Editing a nanobody against a spermine/spermidine acetyltransferase

The surface that this nanobody covered was a largely hydrophobic patch of beta strand, bordered by helices and a short acidic loop. It belonged to a spermine/spermidine acetyltransferase from Rhodobacterales. All structures and binding outcomes described here were predicted by computer rather than measured.

Target sequence: MALLDAALRQLSADLGDAHSAGLDALRAGLTGKIPAAYGLLALEGDLIGAALFGPLFSTVRGAAGVYVSDLWVTEAARGQGLGRTLLSEVARRAGTLWQAEWMMLAVYAHTPASRRFYERLGFEAQPQATQMRLPQPAMRRLKGEDG

Starting nanobody: QVQLVESGGGLVQAGDSLRLSCAASGRTDSILIVAWFRQAPGKEREFVAAIILISGSTYYADSVRGRFTISKDNAKNTVNLRMNSLKSEDTAIYYCAAIVGERGRIVIVQPNDGYWGQGTQVTVSS

Here is the predicted structure of the unmutated complex.
Amino acid sequence: MALLDAALRQLSADLGDAHSAGLDALRAGLTGKIPAAYGLLALEGDLIGAALFGPLFSTVRGAAGVYVSDLWVTEAARGQGLGRTLLSEVARRAGTLWQAEWMMLAVYAHTPASRRFYERLGFEAQPQATQMRLPQPAMRRLKGEDG
Amino acid sequence: QVQLVESGGGLVQAGDSLRLSCAASGRTDSILIVAWFRQAPGKEREFVAAIILISGSTYYADSVRGRFTISKDNAKNTVNLRMNSLKSEDTAIYYCAAIVGERGRIVIVQPNDGYWGQGTQVTVSS
């Protein structure tokens, strides 16, 4: 967990946003009674990459899938195929754990090198879908926790 | 196979310092990462600090950064946690954990794969 947390903080710094509080919540989910997410670490003497992933279930797609919420590789290790290796291991483990047959992730609009990497692997953009987020105060209200 | 034994816990006053040790035995050449976790009564086990043995790189939870220091002693096969400026909220059972694998190559590991010690109690009275 510590090394995954460090990799996710580095990814957050690389993207220039401050989602470290969200990383703490994800870490709590990984260490809880019923883990909400899974992680992999890549080590070569030091930490050189990480992935965070979890199950998706969709009757529309006809099979279980895997969502990759984070994929990080150090700058020094980029171009060495590590990203592909991490995604391959995610696919293999998700296939074993919940019979995942497809993979989904999100790419920030201003990161074209990342988009090209995923497109070379065979990912297809989903331009017809709009991602909707329910933030924490509204989520608490929906659960009935704030009255 | 790796065995871990924690030591150094005890009862101290707020503001005091304490040093925990994690002694490793068995296939210690296979240990890649040593970490400390803690569990307070009624709470989930939480991350405290970690060290990557070959590089010496260290990682800390925000709640202990600047107060705790993790270090290794290769001659004794121990990893130490020096805890300064202790607070009552640091009261917990402290566990040592080790992640094993082959050294000197790219390794894909899951963070929860590894070995755990039995724990040592730290109690900080105010």

Residues were numbered sequentially along each chain, without an antibody numbering scheme. Of the nanobody's binding loops, CDR1 placed I33 against target L3 and L43, CDR2 lay over target G45, D46 and L47, and CDR3 reached target M1, L40 and L41. Each candidate was made from, and compared with, the best design so far, called the baseline.

The first candidate combined S55H and Y59M in CDR2 with R105Y in CDR3, and it scored below the baseline. Y59 had rested against target L3 and A6, while S55 and R105 had only grazed the region around the acidic loop. The edited nanobody could not be placed reliably on the target. Losing the tyrosine ring may have mattered, but so may the bulkier residue at 55.

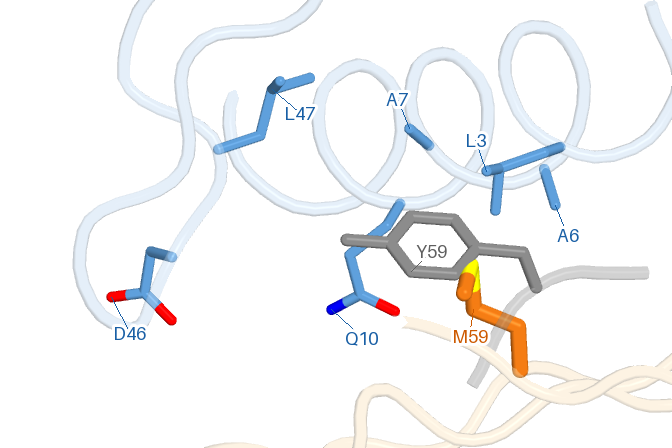
Y59M is shown near target L3, A6 and L47, with the old side chain in gray, the new one in orange and target residues in blue. Dashes in these pictures mark polar contacts in a single prediction; the description keeps to bonds found in a majority of the models.

With I52R and I54T, both in CDR2, the next candidate scored about level with the baseline. The isoleucines had lain along target G45 to L47. R52 instead formed salt bridges with target D14 and D46, and T54 hydrogen-bonded to that same D46. The nanobody shifted, gaining contacts through L32 and F37 but losing those of I33 with target L3, F47 with target A2 and S57 with target D46. Gains and losses apparently cancelled, and the edits were not kept.

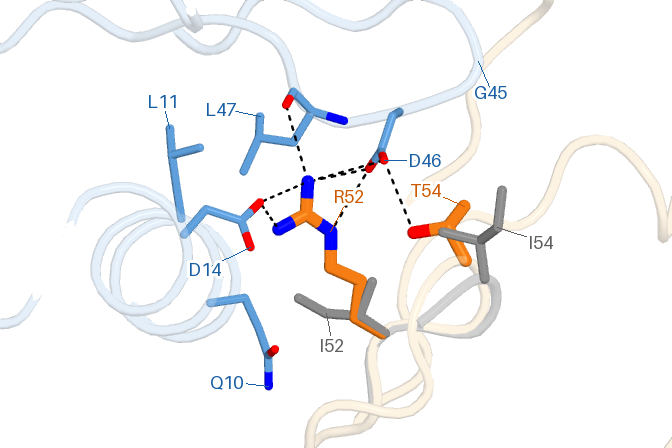
I52R and I54T appear near target D14, G45 and D46, with the old binder laid onto the new pose.

Pairing S55N in CDR2 with V109M in CDR3 gave a candidate expected to be a weaker binder. V109 had sat against target L41, and S55 had brushed target G45 and D46. No dependable binding arrangement emerged. Flexible methionine may have suited the strand surface less well than compact valine, although the larger residue at 55 was again a possible cause.

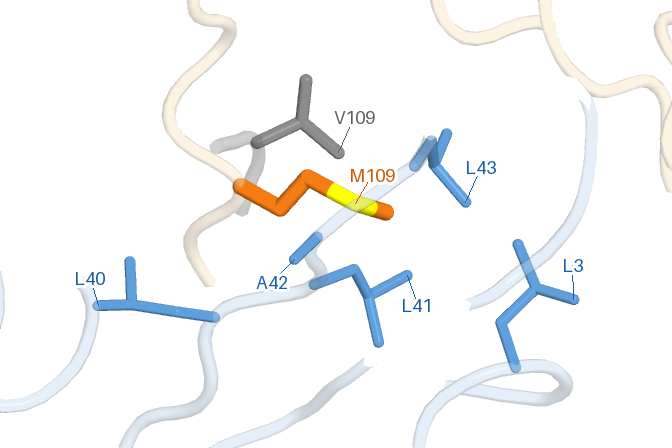
V109M is drawn near target L40, L41 and L43, with the variant laid onto the earlier pose.

The candidate carrying S57A in CDR2 with Q110L and P111V in CDR3 scored above the baseline. Q110 had hardly reached target Y38, whereas L110 nestled against target Y38, L40 and F53, a greasy cluster well suited to leucine. P111 had touched target M1; V111 lay against target G39 and L41 and made a backbone hydrogen bond with that glycine. Proline has no backbone NH to donate, so replacing it plausibly helped CDR3 pair with the target strand.

The nanobody also shifted, bringing I108 against target T85 and L86 and letting N112 bond to the backbone of target A37. Position 57 gave up its hydrogen bond to target D46, and V109 lost its packing against target L41. The CDR3 edits seemed the likelier source of the gain, but none was tested alone. All three edits entered the new baseline.

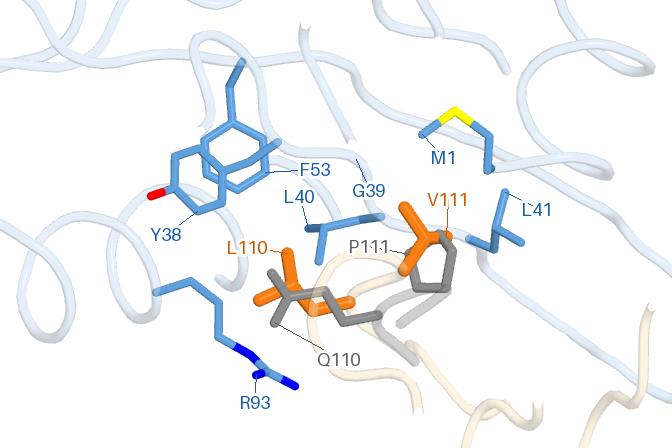
P111V and Q110L are shown with target Y38, G39, L40, L41 and F53.

Next came I106F, V107Y, I108W and N112Y, all in CDR3, which together scored far below the baseline. I106 had leaned on target E44 and I48, and I108 had fitted between target strand residues L40 and A42 and helix residues T85, L86 and E89. V107 and N112 had hydrogen-bonded to the target's backbone. The candidate had no reliable placement, suggesting that this closely fitted stretch could not accommodate so many aromatic rings.

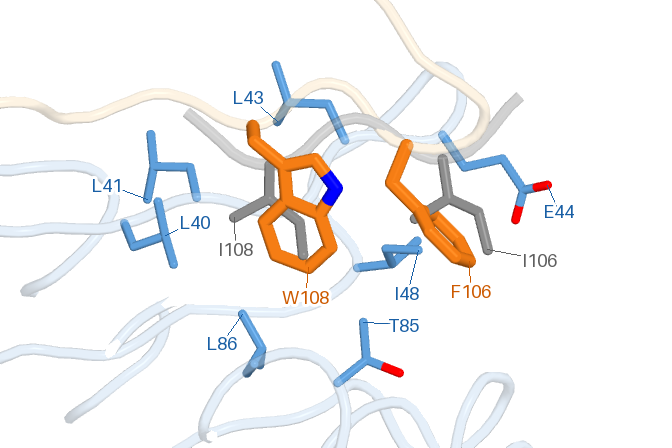
I108W and I106F appear among target L40, E44, I48, T85 and L86.

A candidate with S55D, I108P and L110G was expected to be a much weaker binder. In the baseline, S55 had hydrogen-bonded to target G45 and D46, while I108 and L110 had supplied hydrophobic packing around target L40. No convincing complex was predicted. Each edit had a plausible cost: aspartate brought negative charge toward an acidic loop, proline could distort the paired CDR3 backbone, and glycine removed a side chain altogether.

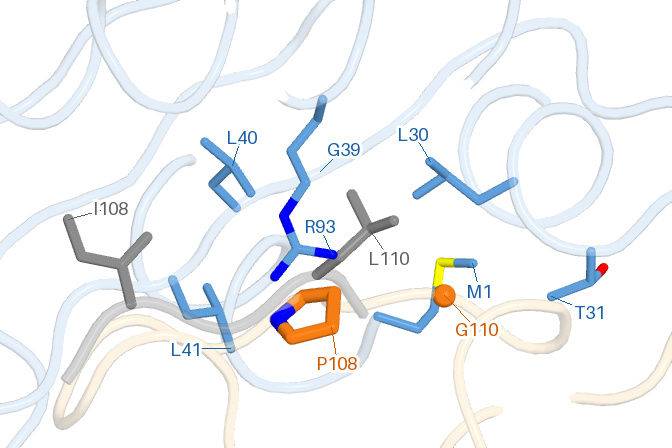
I108P and L110G are drawn near target G39, L40 and L41, with the variant laid onto the earlier pose.

The combination of Y59N in CDR2 with L110F and V111L in CDR3 scored far below the baseline. F110 still met target Y38 and L40, but touched target R93 instead of F53. L111 kept the valine's contacts and also reached target L4, V109 gained target L43, and N59 lost a faint contact with target L47. These modest differences did not explain so large a drop.

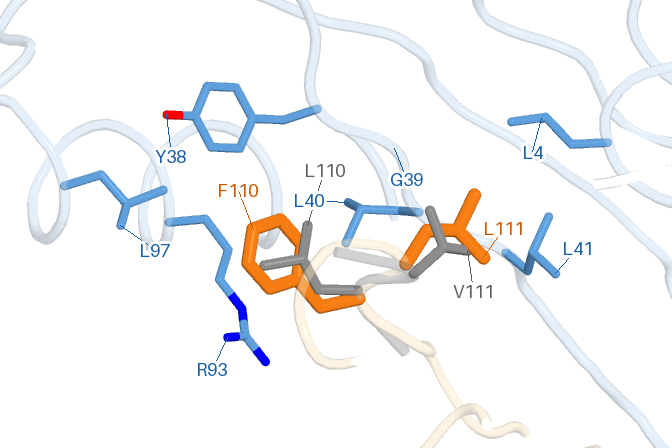
L110F and V111L are shown beside target L4, Y38, L40, L41 and R93.

Editing CDR3 with I108N, V109F and L110N produced a candidate expected to bind far more weakly. I108 and L110 had both covered target L40, and between them V109 had paired its backbone with target L41. The new binding position was uncertain. Polar asparagines were probably poor replacements on such an oily surface, though the added ring at 109 could also have interfered.

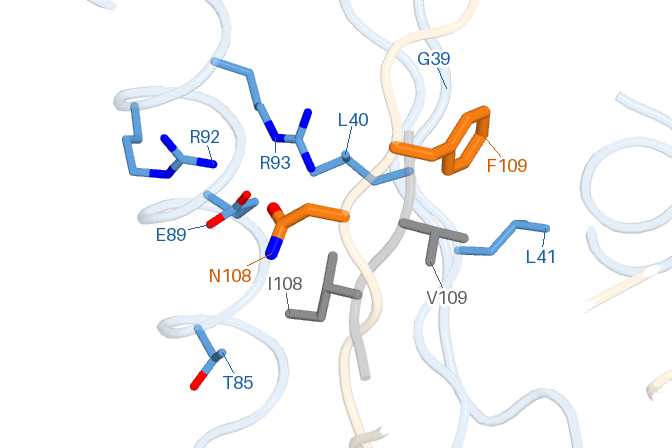
I108N and V109F appear near target L40, L41, T85 and E89, with the variant laid onto the earlier pose.

Another candidate joined I52F and S55D in CDR2 to R105F and I108V in CDR3, and it scored far below the baseline. I52 and S55 had contacted target D46, and R105 had formed a salt bridge with target E44. With no trustworthy structure to inspect, charge was one reasonable explanation, since a positive residue was removed and a negative one added beside the acidic loop. Valine at 108 may also have underfilled the space between target L40 and L86.

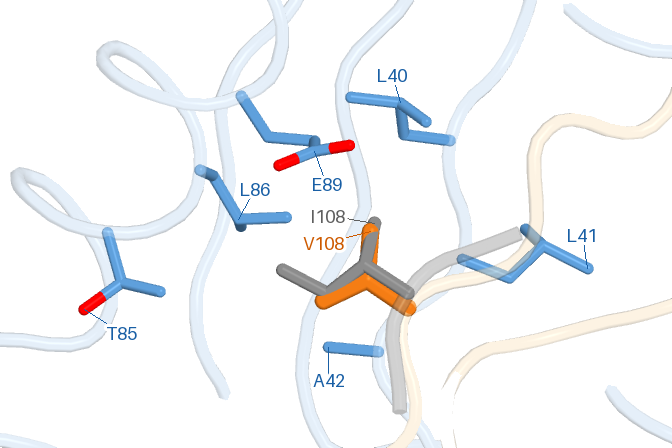
I108V is shown with target L40, A42, T85, L86 and E89.

The CDR3 edits V107M, L110S, V111H and N112W were expected to make a much weaker binder. V107 and V111 had paired with the target strand, L110 had occupied the hydrophobic cluster, and N112 had bonded to the backbone of target L30, A37 and G39. The candidate found no well-defined position. Serine probably offered too little nonpolar surface, while histidine and tryptophan may have crowded the area around target G39.

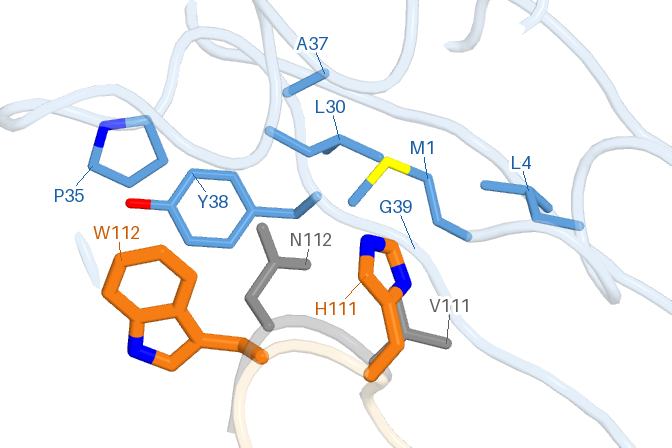
N112W and V111H are drawn near target L30, A37, Y38 and G39.

With I52A in CDR2 and V107L in CDR3, the nanobody scored far below the baseline. I52 had pressed against target D46, and V107 had shared a backbone hydrogen bond with target L43. The resulting complex was too uncertain to interpret. Alanine may have left a gap, and leucine, though chemically close to valine, lacks the branch next to the backbone that favors an extended strand.

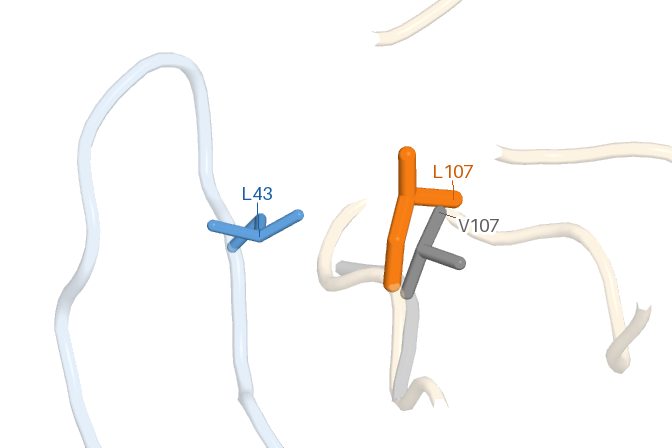
V107L is shown next to target L43.

The candidate with I33T in CDR1 and D113N in CDR3 was expected to be a far weaker binder. I33 had made hydrophobic contact with target L43, and D113 had formed a salt bridge with target R93. No reliable arrangement remained. Both edits roughly preserved shape, so the loss of nonpolar surface, of charge, or of both was the likely cause.

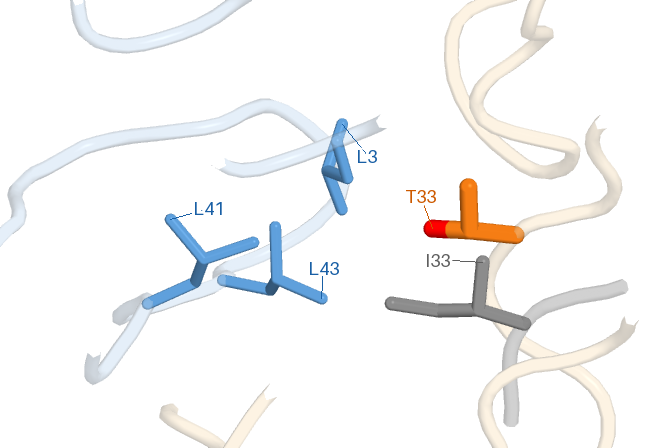
I33T appears with target L3, L41 and L43.

Introducing I106K and N112M into CDR3 left the candidate scoring below the baseline. Where I106 had packed against target E44 and I48, K106 only skimmed target L43, E44 and Q80, forming no salt bridge despite the nearby glutamate. M112 lay against target P35 and Y38 but lacked asparagine's hydrogen bonds to the target backbone. The new packing apparently did not repay what was lost.

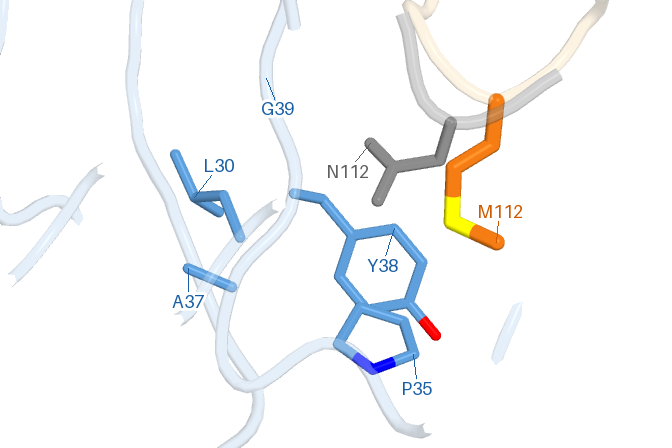
N112M is drawn beside target P35, A37, Y38 and G39.

A different CDR3 pair, V107M and N112F, scored far below the baseline. The original residues had hydrogen-bonded at opposite ends of the target strand, near target L43 and G39, and the candidate could not be positioned with confidence. Phenylalanine could not supply the hydrogen bonds of an amide side chain, and methionine may have supported the strand shape less well than valine.

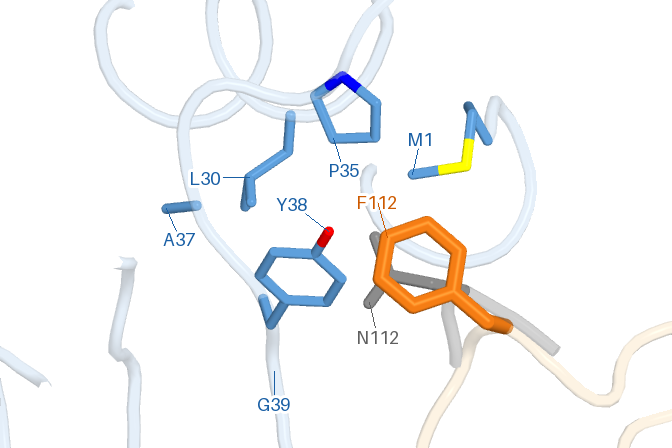
N112F is shown near target L30, A37, Y38 and G39.

Combining I108P with D113T, also in CDR3, gave what was expected to be a much weaker binder. I108 had bridged the target's strand and helix, and D113 had paired with target R93. The prediction settled on no clear complex. Each position had already been edited in other poorly scoring candidates, which suggested that both mattered without separating their effects.

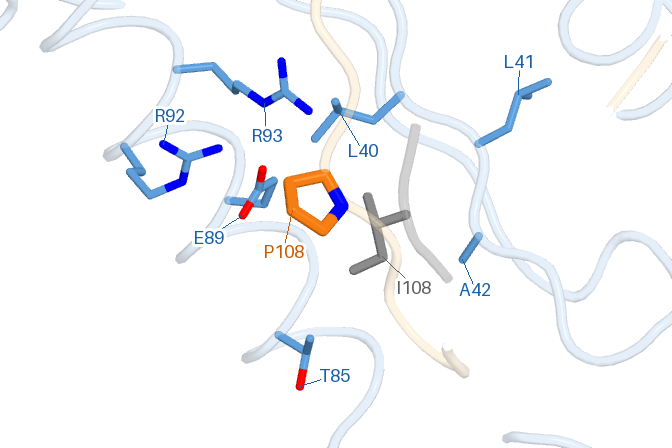
I108P appears near target L40, A42, T85 and E89, with the variant laid onto the earlier pose.

The candidate with L32Q in CDR1 and G114N in CDR3 scored above the baseline. Neither original residue had touched the target consistently. Q32 now just brushed target L43, N114 did the same at target M1, and I52 gained packing against target L43. Such light contacts offered little explanation, so the benefit may have come indirectly through loop shape. Both edits were carried into the baseline.

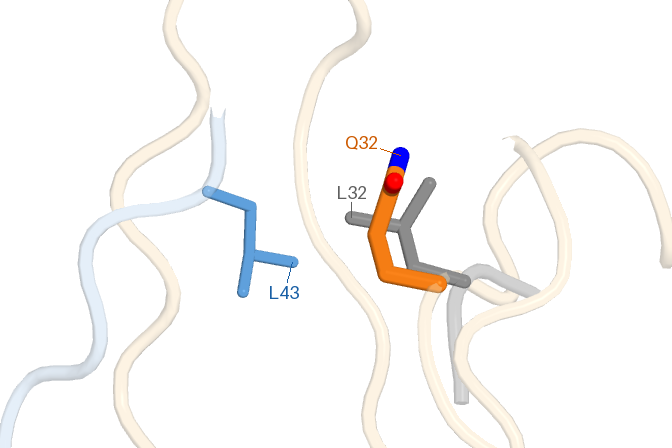
L32Q is drawn alongside target L43.

The edits L53S, I54S and S55A in CDR2, with V107T in CDR3, yielded a candidate expected to be a stronger binder. L53 and I54 had made little or no target contact, and the serines made no lasting contact. A55 stayed against target G45 without serine's hydrogen bond. T107, branched like valine, kept the backbone bond to target L43 and added packing there. Elsewhere, A57 settled against target D46 and Y59 bonded to the backbone of target L47, while V111 lost contact with target L4. Smaller side chains may have let CDR2 sit more snugly, though no single edit could be credited. All four were kept.

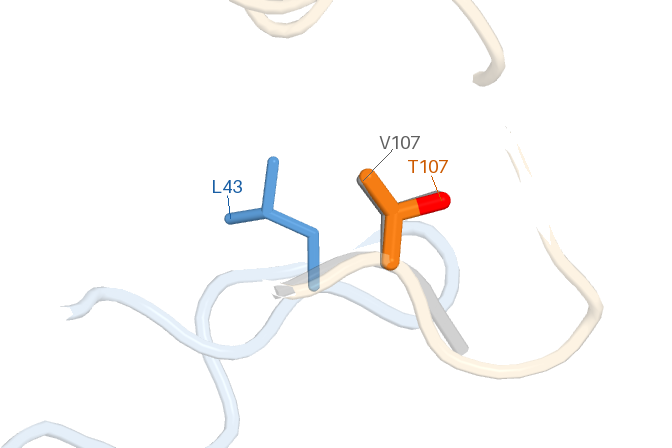
V107T is shown beside target L43.

That candidate was the best overall. Carrying L32Q, L53S, I54S, S55A, S57A, V107T, Q110L, P111V and G114N, it scored far above the starting nanobody and had a confidently predicted interface.

Final nanobody: QVQLVESGGGLVQAGDSLRLSCAASGRTDSIQIVAWFRQAPGKEREFVAAIISSAGATYYADSVRGRFTISKDNAKNTVNLRMNSLKSEDTAIYYCAAIVGERGRITIVLVNDNYWGQGTQVTVSS

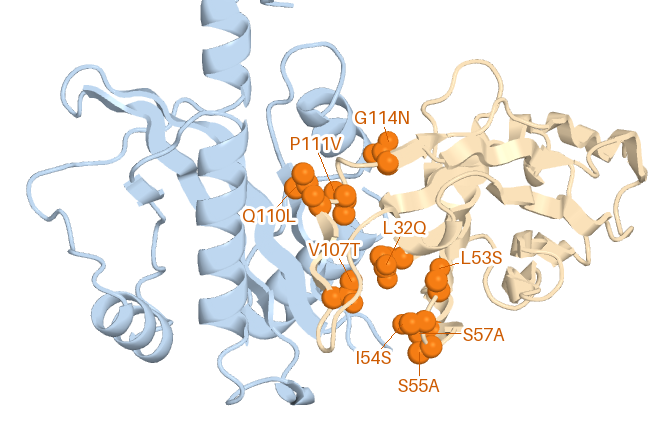
The whole final complex is shown with the target in pale blue, the binder in pale orange and side chains that differ from the start as orange spheres.

Against this target, the predictions favored a CDR3 that paired as a strand, with binder positions 107, 109 and 111 bonding to the backbone of target L43, L41 and G39. Compact, beta-branched residues suited those positions: threonine or valine at 107, and valine at the others. Alternating with them, binder I106, I108 and L110 provided medium-sized aliphatic packing, and N112 offered a small amide to the target backbone. The better designs also kept hydrophobic I33 and I52 against target L43, retained R105 and D113, whose charges complemented target E44 and R93, and placed small residues at 55 and 57 over the acidic loop.

The predictions disfavored proline or added aromatic rings in the paired stretch, polar residues or glycine at 108 and 110, hydrophobic replacements for N112, and larger or acidic side chains at 55. Because every candidate carried several edits, these preferences were inferred from recurring patterns rather than established one residue at a time.